Fitting a nanobody to an F5/8 type C domain from Stentor coeruleus

How can a nanobody's loops cover exposed rings while satisfying the polar groups between them? That is the problem posed by this site on an F5/8 type C domain-containing protein from Stentor coeruleus, where tryptophan, tyrosine and phenylalanine lie among serine, glutamine and backbone atoms that need hydrogen-bond partners.

Target: MYLPKKCLAIGNTCVNNYYYQVKSFDVKPWPPDRGKNITIDMGGVFHQSVTVADIGIGQSINNQSWKYSTVTVNQAFSNGESHTFSTAIPAGSDPGSYYIQYSLKGLSDIFIACWSFEYQLS

Starting nanobody: QVQLQESGGGLVQAGGSLRLSCAASGRTDNILAMGWFRQAPGKEREFVTAISVADGRTNYADSVKGRFTISRDNAKNTAYLQMNSLKPEDTAVYYCAGASLIMTRSEEDFKYWGQGTQVTVSS

Here is the predicted structure of the unmutated complex.
Amino acid sequence: MYLPKKCLAIGNTCVNNYYYQVKSFDVKPWPPDRGKNITIDMGGVFHQSVTVADIGIGQSINNQSWKYSTVTVNQAFSNGESHTFSTAIPAGSDPGSYYIQYSLKGLSDIFIACWSFEYQLS
Amino acid sequence: QVQLQESGGGLVQAGGSLRLSCAASGRTDNILAMGWFRQAPGKEREFVTAISVADGRTNYADSVKGRFTISRDNAKNTAYLQMNSLKPEDTAVYYCAGASLIMTRSEEDFKYWGQGTQVTVSS
């Protein structure tokens, strides 16, 4: 039997806080296709009542300058609430080593959650 | 609010060594990478090295590879720059910098900056 790709096999957390516990982190398609979009689905549970202001998305090729974009959320979440954040981004059109940083940002620019993963495009 | 404070700068003879420290205080969990830049008189500020807080991965400018080593004490929120085999061309103000990205070498990606510490290497 296969294991679902919904387990936390892709990437790692980039913060040591407890606002939002990531339960799944999925990227489709995997591996990414050059010149196509990927969809990021981060599922988890809030352990404190908090407002998510933005989703922050950083991308770097070969450890060069990061390109950064945001998706406005501006939504309050309650302690115990489950929620999945879903975002589509281009995988990239140049060959190289890619880093993605996917974060939930709160008020005062705090990290509520941060997940990073990497892939190669050839 | 994040504050970065450099120390350890000074005057040293060519071939000598210095160790710089950068202590981070305040909201340090916003710092995902720490690094060093330097600016010599009449020149633009340039990347020296950086270390990722999460995985300890490092990145070095070609001009310092093999001579400089960055390290971090996560418990103290402090980055260190060990500078060996110093040359007069290493003379500069050294700035500690922090980013909310897991790794970068681009000056524009660093949001937090120290005041700088002078390193002077005499011939």

All structures and outcomes here come from computation, not measurement. Residues are numbered sequentially along each chain, without an antibody numbering scheme. Every mutation is in the binder, and each variant is built on and compared with the incumbent, the best design so far.

1. Does Arg57→Trp compromise recognition of the target? This CDR2 arginine hydrogen-bonds to and rests against target Tyr99, and forms a salt bridge with target Glu118. Prediction: yes, recognition is compromised, and the starting design stays. Tryptophan still lies against Tyr99 but loses the polar links, which its bulk apparently cannot replace.

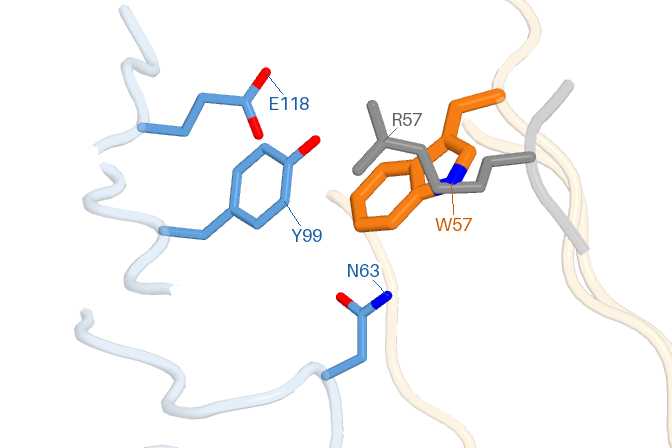
Arg57→Trp near target Asn63, Tyr99 and Glu118, with the old side chain gray, the new one orange and target residues blue. Dashes in these pictures mark polar contacts in a single prediction; the text goes by what most predictions agree on, which may be fewer bonds.

2. How would Met103→Arg change engagement with the target? This CDR3 methionine hydrogen-bonds to target Trp66 through its backbone. Prediction: engagement strengthens, making this the incumbent. Arginine keeps that bond and both lies against and hydrogen-bonds to target Tyr99, although binder Arg57 stops packing there. A long side chain with a polar tip probably suits a ring bearing a hydroxyl.

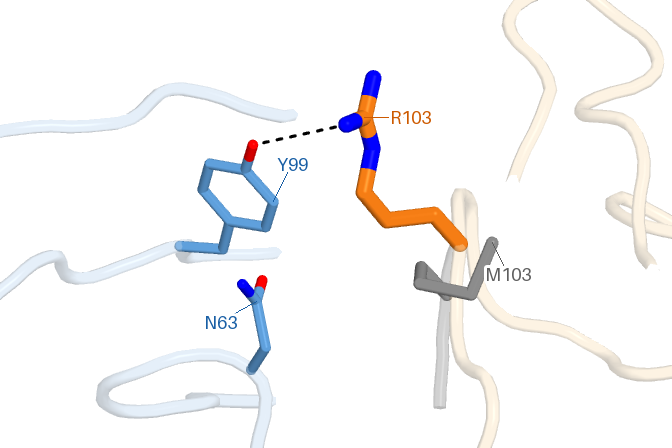
Met103→Arg with target Asn63 and Tyr99.

3. How does Asp29→Ser + Arg103→Trp change affinity? Asp29, in CDR1, grazes target Phe111, while Arg103 holds target Trp66 and Tyr99. Prediction: it probably lowers affinity sharply, and the incumbent stands. No reliable bound arrangement emerges. Losing arginine's reach is a plausible cause, but the two mutations cannot be separated.

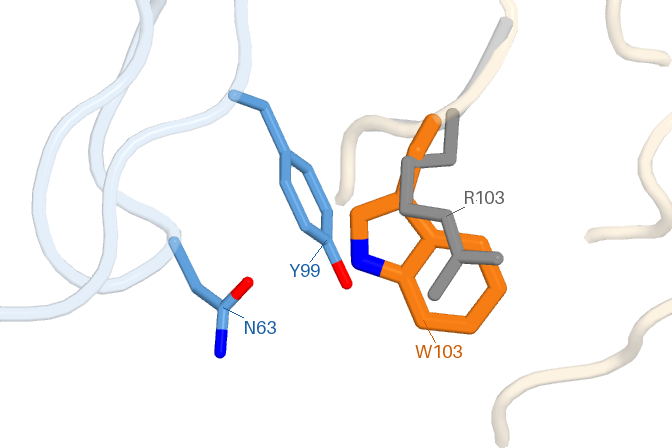
Arg103→Trp laid onto the earlier design's pose, with target Asn63 and Tyr99.

4. Does binding survive Arg103→Asn + Thr104→Leu intact? Arg103 links target Trp66 and Tyr99, and its CDR3 neighbour Thr104 only brushes Trp66. Prediction: no, it weakens greatly, and the pair is dropped. Again the binder cannot be placed with confidence. Asparagine may be too short to stand in for arginine, though leucine could share the blame.

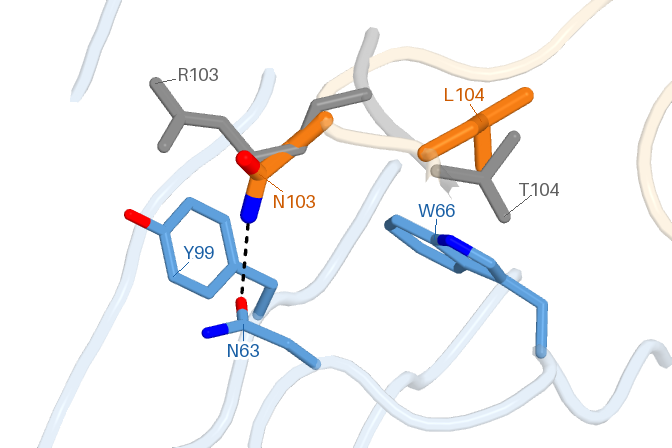
Arg103→Asn + Thr104→Leu with target Asn63, Trp66 and Tyr99.

5. Does Ser106→Thr compromise recognition? This CDR3 serine sits against target Ser65. Prediction: yes, recognition suffers, so serine stays. Threonine hydrogen-bonds to Ser65, but binder Glu108 and Asp109 lose their contacts with that residue. Branching so near the backbone may nudge these neighbours out of place.

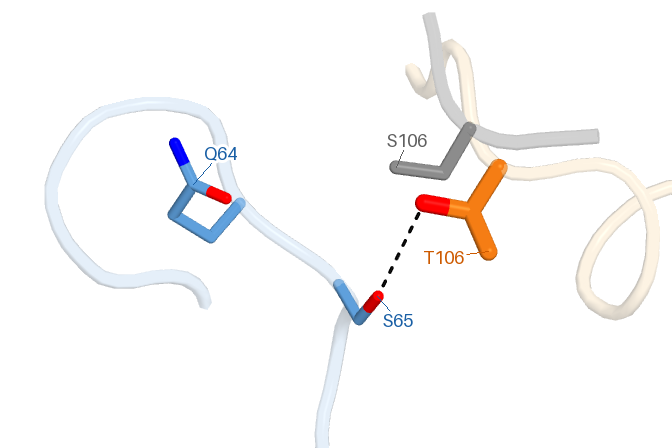
Ser106→Thr with target Gln64 and Ser65.

6. How would Ser100→Ala + Leu101→Ile change engagement? In CDR3, Ser100 touches target Phe111 and hydrogen-bonds through its backbone to target Gln101, while Leu101 lies against target Trp66 and Tyr68. Prediction: engagement weakens, and the incumbent holds. Both replacements keep those partners. Binder Asp29 gains contacts, but binder Leu32, Arg57 and Ile102 lose some, suggesting a shift in fit that cannot be pinned on either mutation.

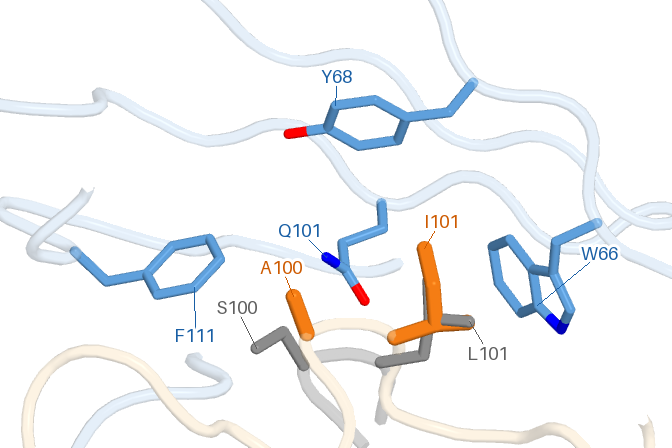
Ser100→Ala + Leu101→Ile with target Trp66, Tyr68, Gln101 and Phe111.

7. How does Asp109→Glu change affinity? The binder's Asp109, in CDR3, nestles against target Ser65 and Trp66 and hydrogen-bonds to the Trp66 backbone. Prediction: it probably lowers affinity a great deal, so aspartate remains. Glutamate keeps the Trp66 contacts but leaves Ser65, and binder Ser106 and Glu108 lose links to Ser65 too. With charge unchanged, the extra length is the likely problem.

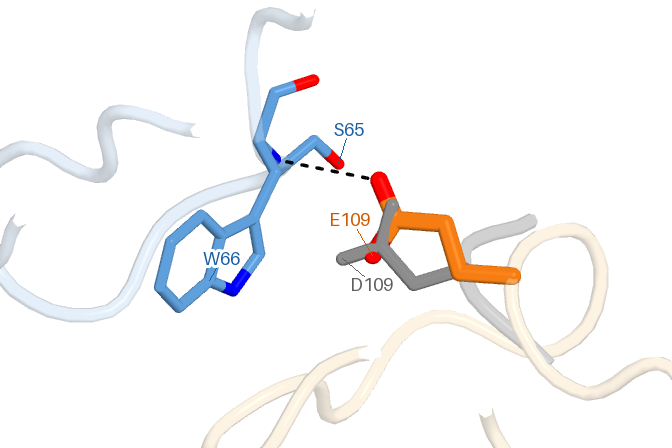
Asp109→Glu with target Ser65 and Trp66.

8. Does binding survive Arg103→Pro intact? Arginine meets target Trp66 with its backbone and target Tyr99 with its side chain. Prediction: no, it is much weaker, and arginine is retained. Proline hardly reaches Trp66 and makes no contact with Tyr99. It lacks a polar tip, and its ring may also constrain the loop unfavorably.

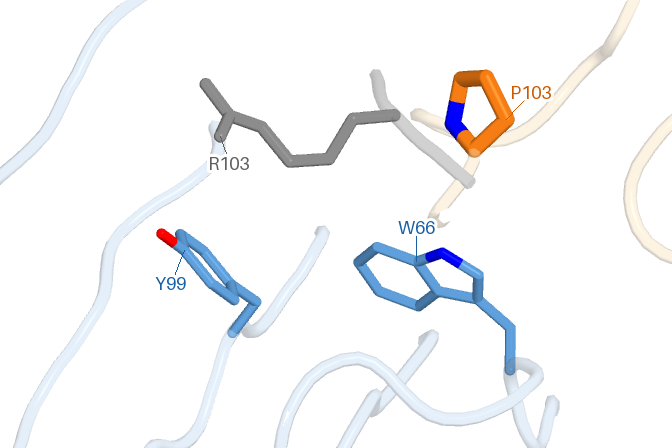
Arg103→Pro with target Trp66 and Tyr99.

9. Does Ile102→Leu + Arg103→Ser compromise recognition? Ile102, in CDR3, fits against target Cys14, Trp66 and Ser116, with a backbone hydrogen bond to target Gln101; Arg103 engages Trp66 and Tyr99. Prediction: yes, severely, and neither mutation is kept. Leucine trades Ser116 for packing on target Tyr99 and Gln101. Serine keeps the Trp66 bond and finds target Asn63, but misses Tyr99. Losing arginine again seems costly, though leucine's share is unknown.

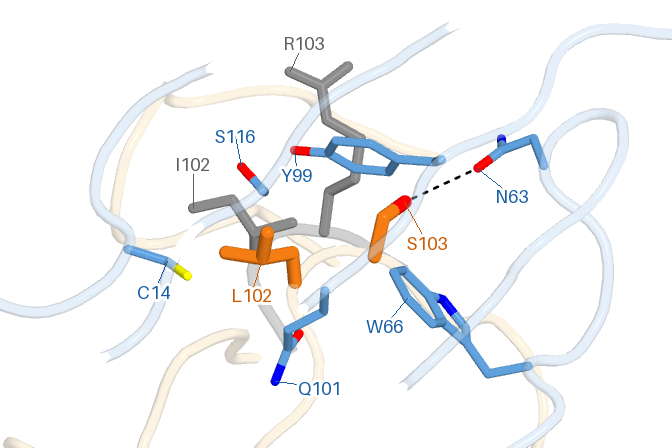
Ile102→Leu + Arg103→Ser with target Cys14, Asn63, Trp66, Tyr99, Gln101 and Ser116.

10. How would Asn30→Ser + Ile102→Pro change engagement? Asn30, in CDR1, skims target Asp109, Ile110 and Phe111, while Ile102 contacts target Cys14, Trp66, Ser116 and Gln101. Prediction: engagement weakens, leaving the incumbent in place. Serine gains a hydrogen bond to the backbone of target Asp109. Proline still packs among Cys14, Trp66, Tyr99 and Gln101, but loses the backbone bond to Gln101, plausibly because it has no amide hydrogen. That loss may outweigh the gain.

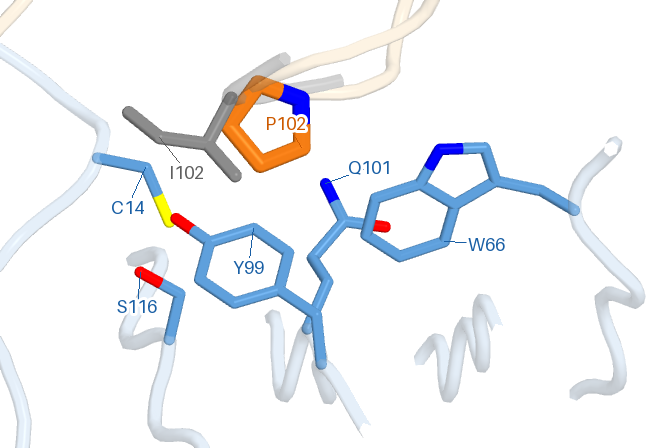
Ile102→Pro with target Cys14, Trp66, Tyr99, Gln101 and Ser116.

11. How does Leu101→Phe + Ser106→Tyr change affinity? Leu101 rests on target Trp66 and Tyr68, and Ser106 on target Ser65. Prediction: it probably raises affinity, and this variant becomes the incumbent. Phenylalanine meets the same rings, while tyrosine spreads over target Gln64 and Ser65 and hydrogen-bonds to the backbone of target Asn63. Either could explain the gain, which comes even though binder Arg57 loses its salt bridge.

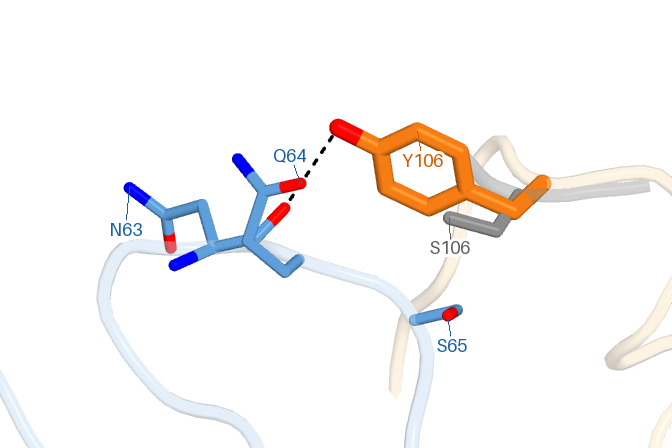
Ser106→Tyr with target Asn63, Gln64 and Ser65.

12. Does binding survive Arg103→Pro + Thr104→Val intact? In this incumbent, Arg103 shows just its backbone bond to target Trp66, which Thr104 lightly touches. Prediction: no, it weakens markedly, and both are discarded. Proline keeps a backbone bond and touches target Tyr99, while valine stays marginal. However, binder Ile102 slips off target Trp66 and Ser116, and binder Tyr106 loses its hydrogen bond, suggesting a distorted loop.

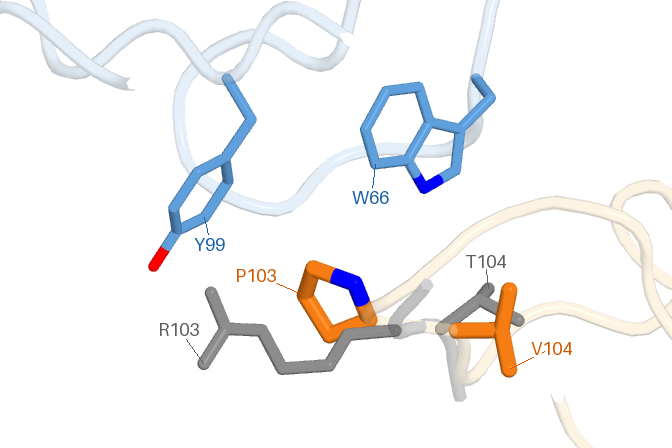
Arg103→Pro + Thr104→Val with target Trp66 and Tyr99.

13. Does Phe101→Met compromise recognition? The phenylalanine lies against target Trp66 and Tyr68. Prediction: yes, badly, so phenylalanine stays. Methionine touches the same residues, so the contacts alone do not explain the drop. A rigid, flat ring may simply fit these aromatic neighbours better than a flexible chain does.

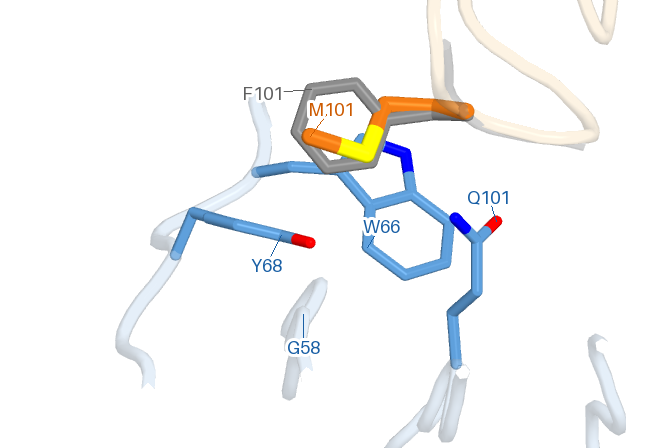
Phe101→Met with target Gly58, Trp66, Tyr68 and Gln101.

14. How would Ser100→Ala + Asp109→Asn change engagement? Ser100 contacts target Gln101 and Phe111, and binder Asp109 contacts target Ser65 and Trp66. Prediction: engagement is about unchanged, and the incumbent keeps its place. Alanine preserves serine's contacts, and asparagine preserves aspartate's while adding a hydrogen bond to Ser65. Set beside the glutamate variant, this suggests that size matters more than charge at binder position 109, although the paired mutations could offset each other.

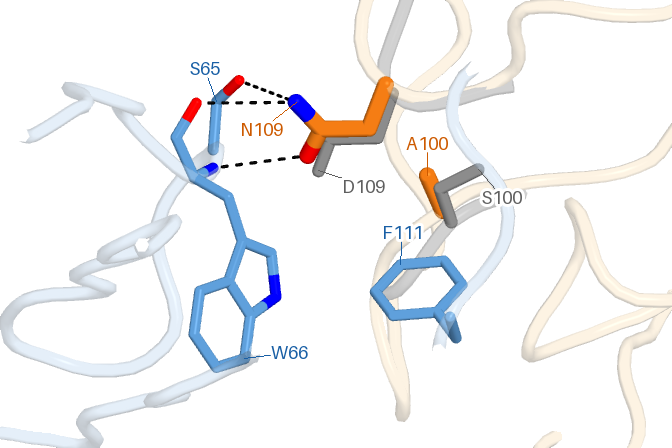
Ser100→Ala + Asp109→Asn with target Ser65, Trp66 and Phe111.

15. How does Thr104→Asp + Lys111→Thr change affinity? Thr104 grazes target Trp66, and Lys111, in CDR3, forms a salt bridge with the target's Asp109. Prediction: it probably lowers affinity steeply, and the pair is set aside. Aspartate remains peripheral, threonine finds no lasting partner, and binder Arg103 loses its backbone bond to Trp66. The missing salt bridge is a likely contributor, but the added negative charge may also hurt.

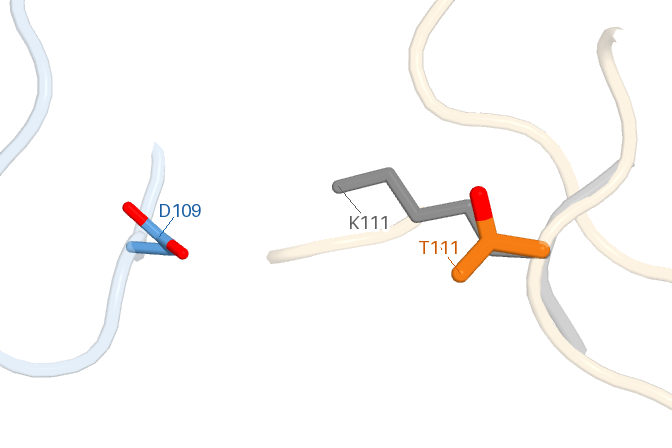
Lys111→Thr with target Asp109.

16. Does binding survive Arg27→Tyr + Ala54→Leu intact? Arg27, in CDR1, only brushes target Ser108 and Ile110, while Ala54, in CDR2, touches target Cys14. Prediction: yes, and it improves, giving a new incumbent. Tyrosine settles on Ile110, leucine covers target Thr13, Cys14 and Val15, and binder Asn30 gains hydrogen bonds to the backbone of target Asp109 and Phe111. Broader nonpolar contact probably helps, though neither mutation can be credited alone.

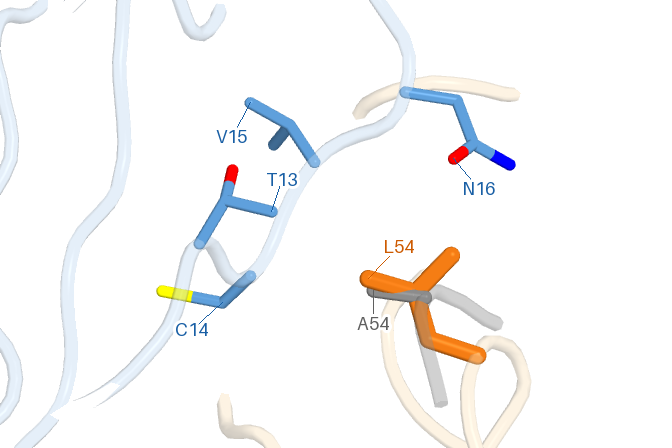
Ala54→Leu with target Thr13, Cys14, Val15 and Asn16.

That incumbent is the best design overall, carrying Arg27→Tyr + Ala54→Leu + Leu101→Phe + Met103→Arg + Ser106→Tyr. It is predicted to bind far better than the starting nanobody, with a confidently modelled interface.

Final nanobody: QVQLQESGGGLVQAGGSLRLSCAASGYTDNILAMGWFRQAPGKEREFVTAISVLDGRTNYADSVKGRFTISRDNAKNTAYLQMNSLKPEDTAVYYCAGASFIRTRYEEDFKYWGQGTQVTVSS

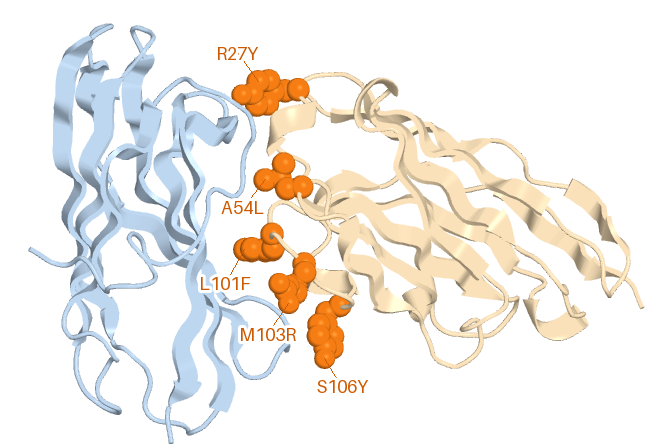
The final complex, with the target pale blue, the binder pale orange and side chains that differ from the start as orange spheres.

So what does this target want from a binder? The predictions favor a CDR3 fitted closely around target Trp66. That means an aromatic ring at binder position 101 against Trp66 and Tyr68, isoleucine at 102 with its backbone bonded to target Gln101, and arginine at 103 within reach of target Tyr99. They also favor a small residue at binder position 100, tyrosine at 106 along target Asn63 to Ser65, a short polar side chain at 109, and lysine at 111 facing the target's Asp109. Outside CDR3, the preferred design has Tyr27 on target Ile110 and Leu54 across target Thr13 to Val15, although these, like several other preferences, rest on paired mutations.

The predictions argue against proline at binder positions 102 and 103, tryptophan at 57, methionine at 101, threonine at 106 and glutamate at 109, and every variant that gives up Arg103 fares far worse. Even a replacement that looks conservative can disturb the modelled contacts of its neighbours.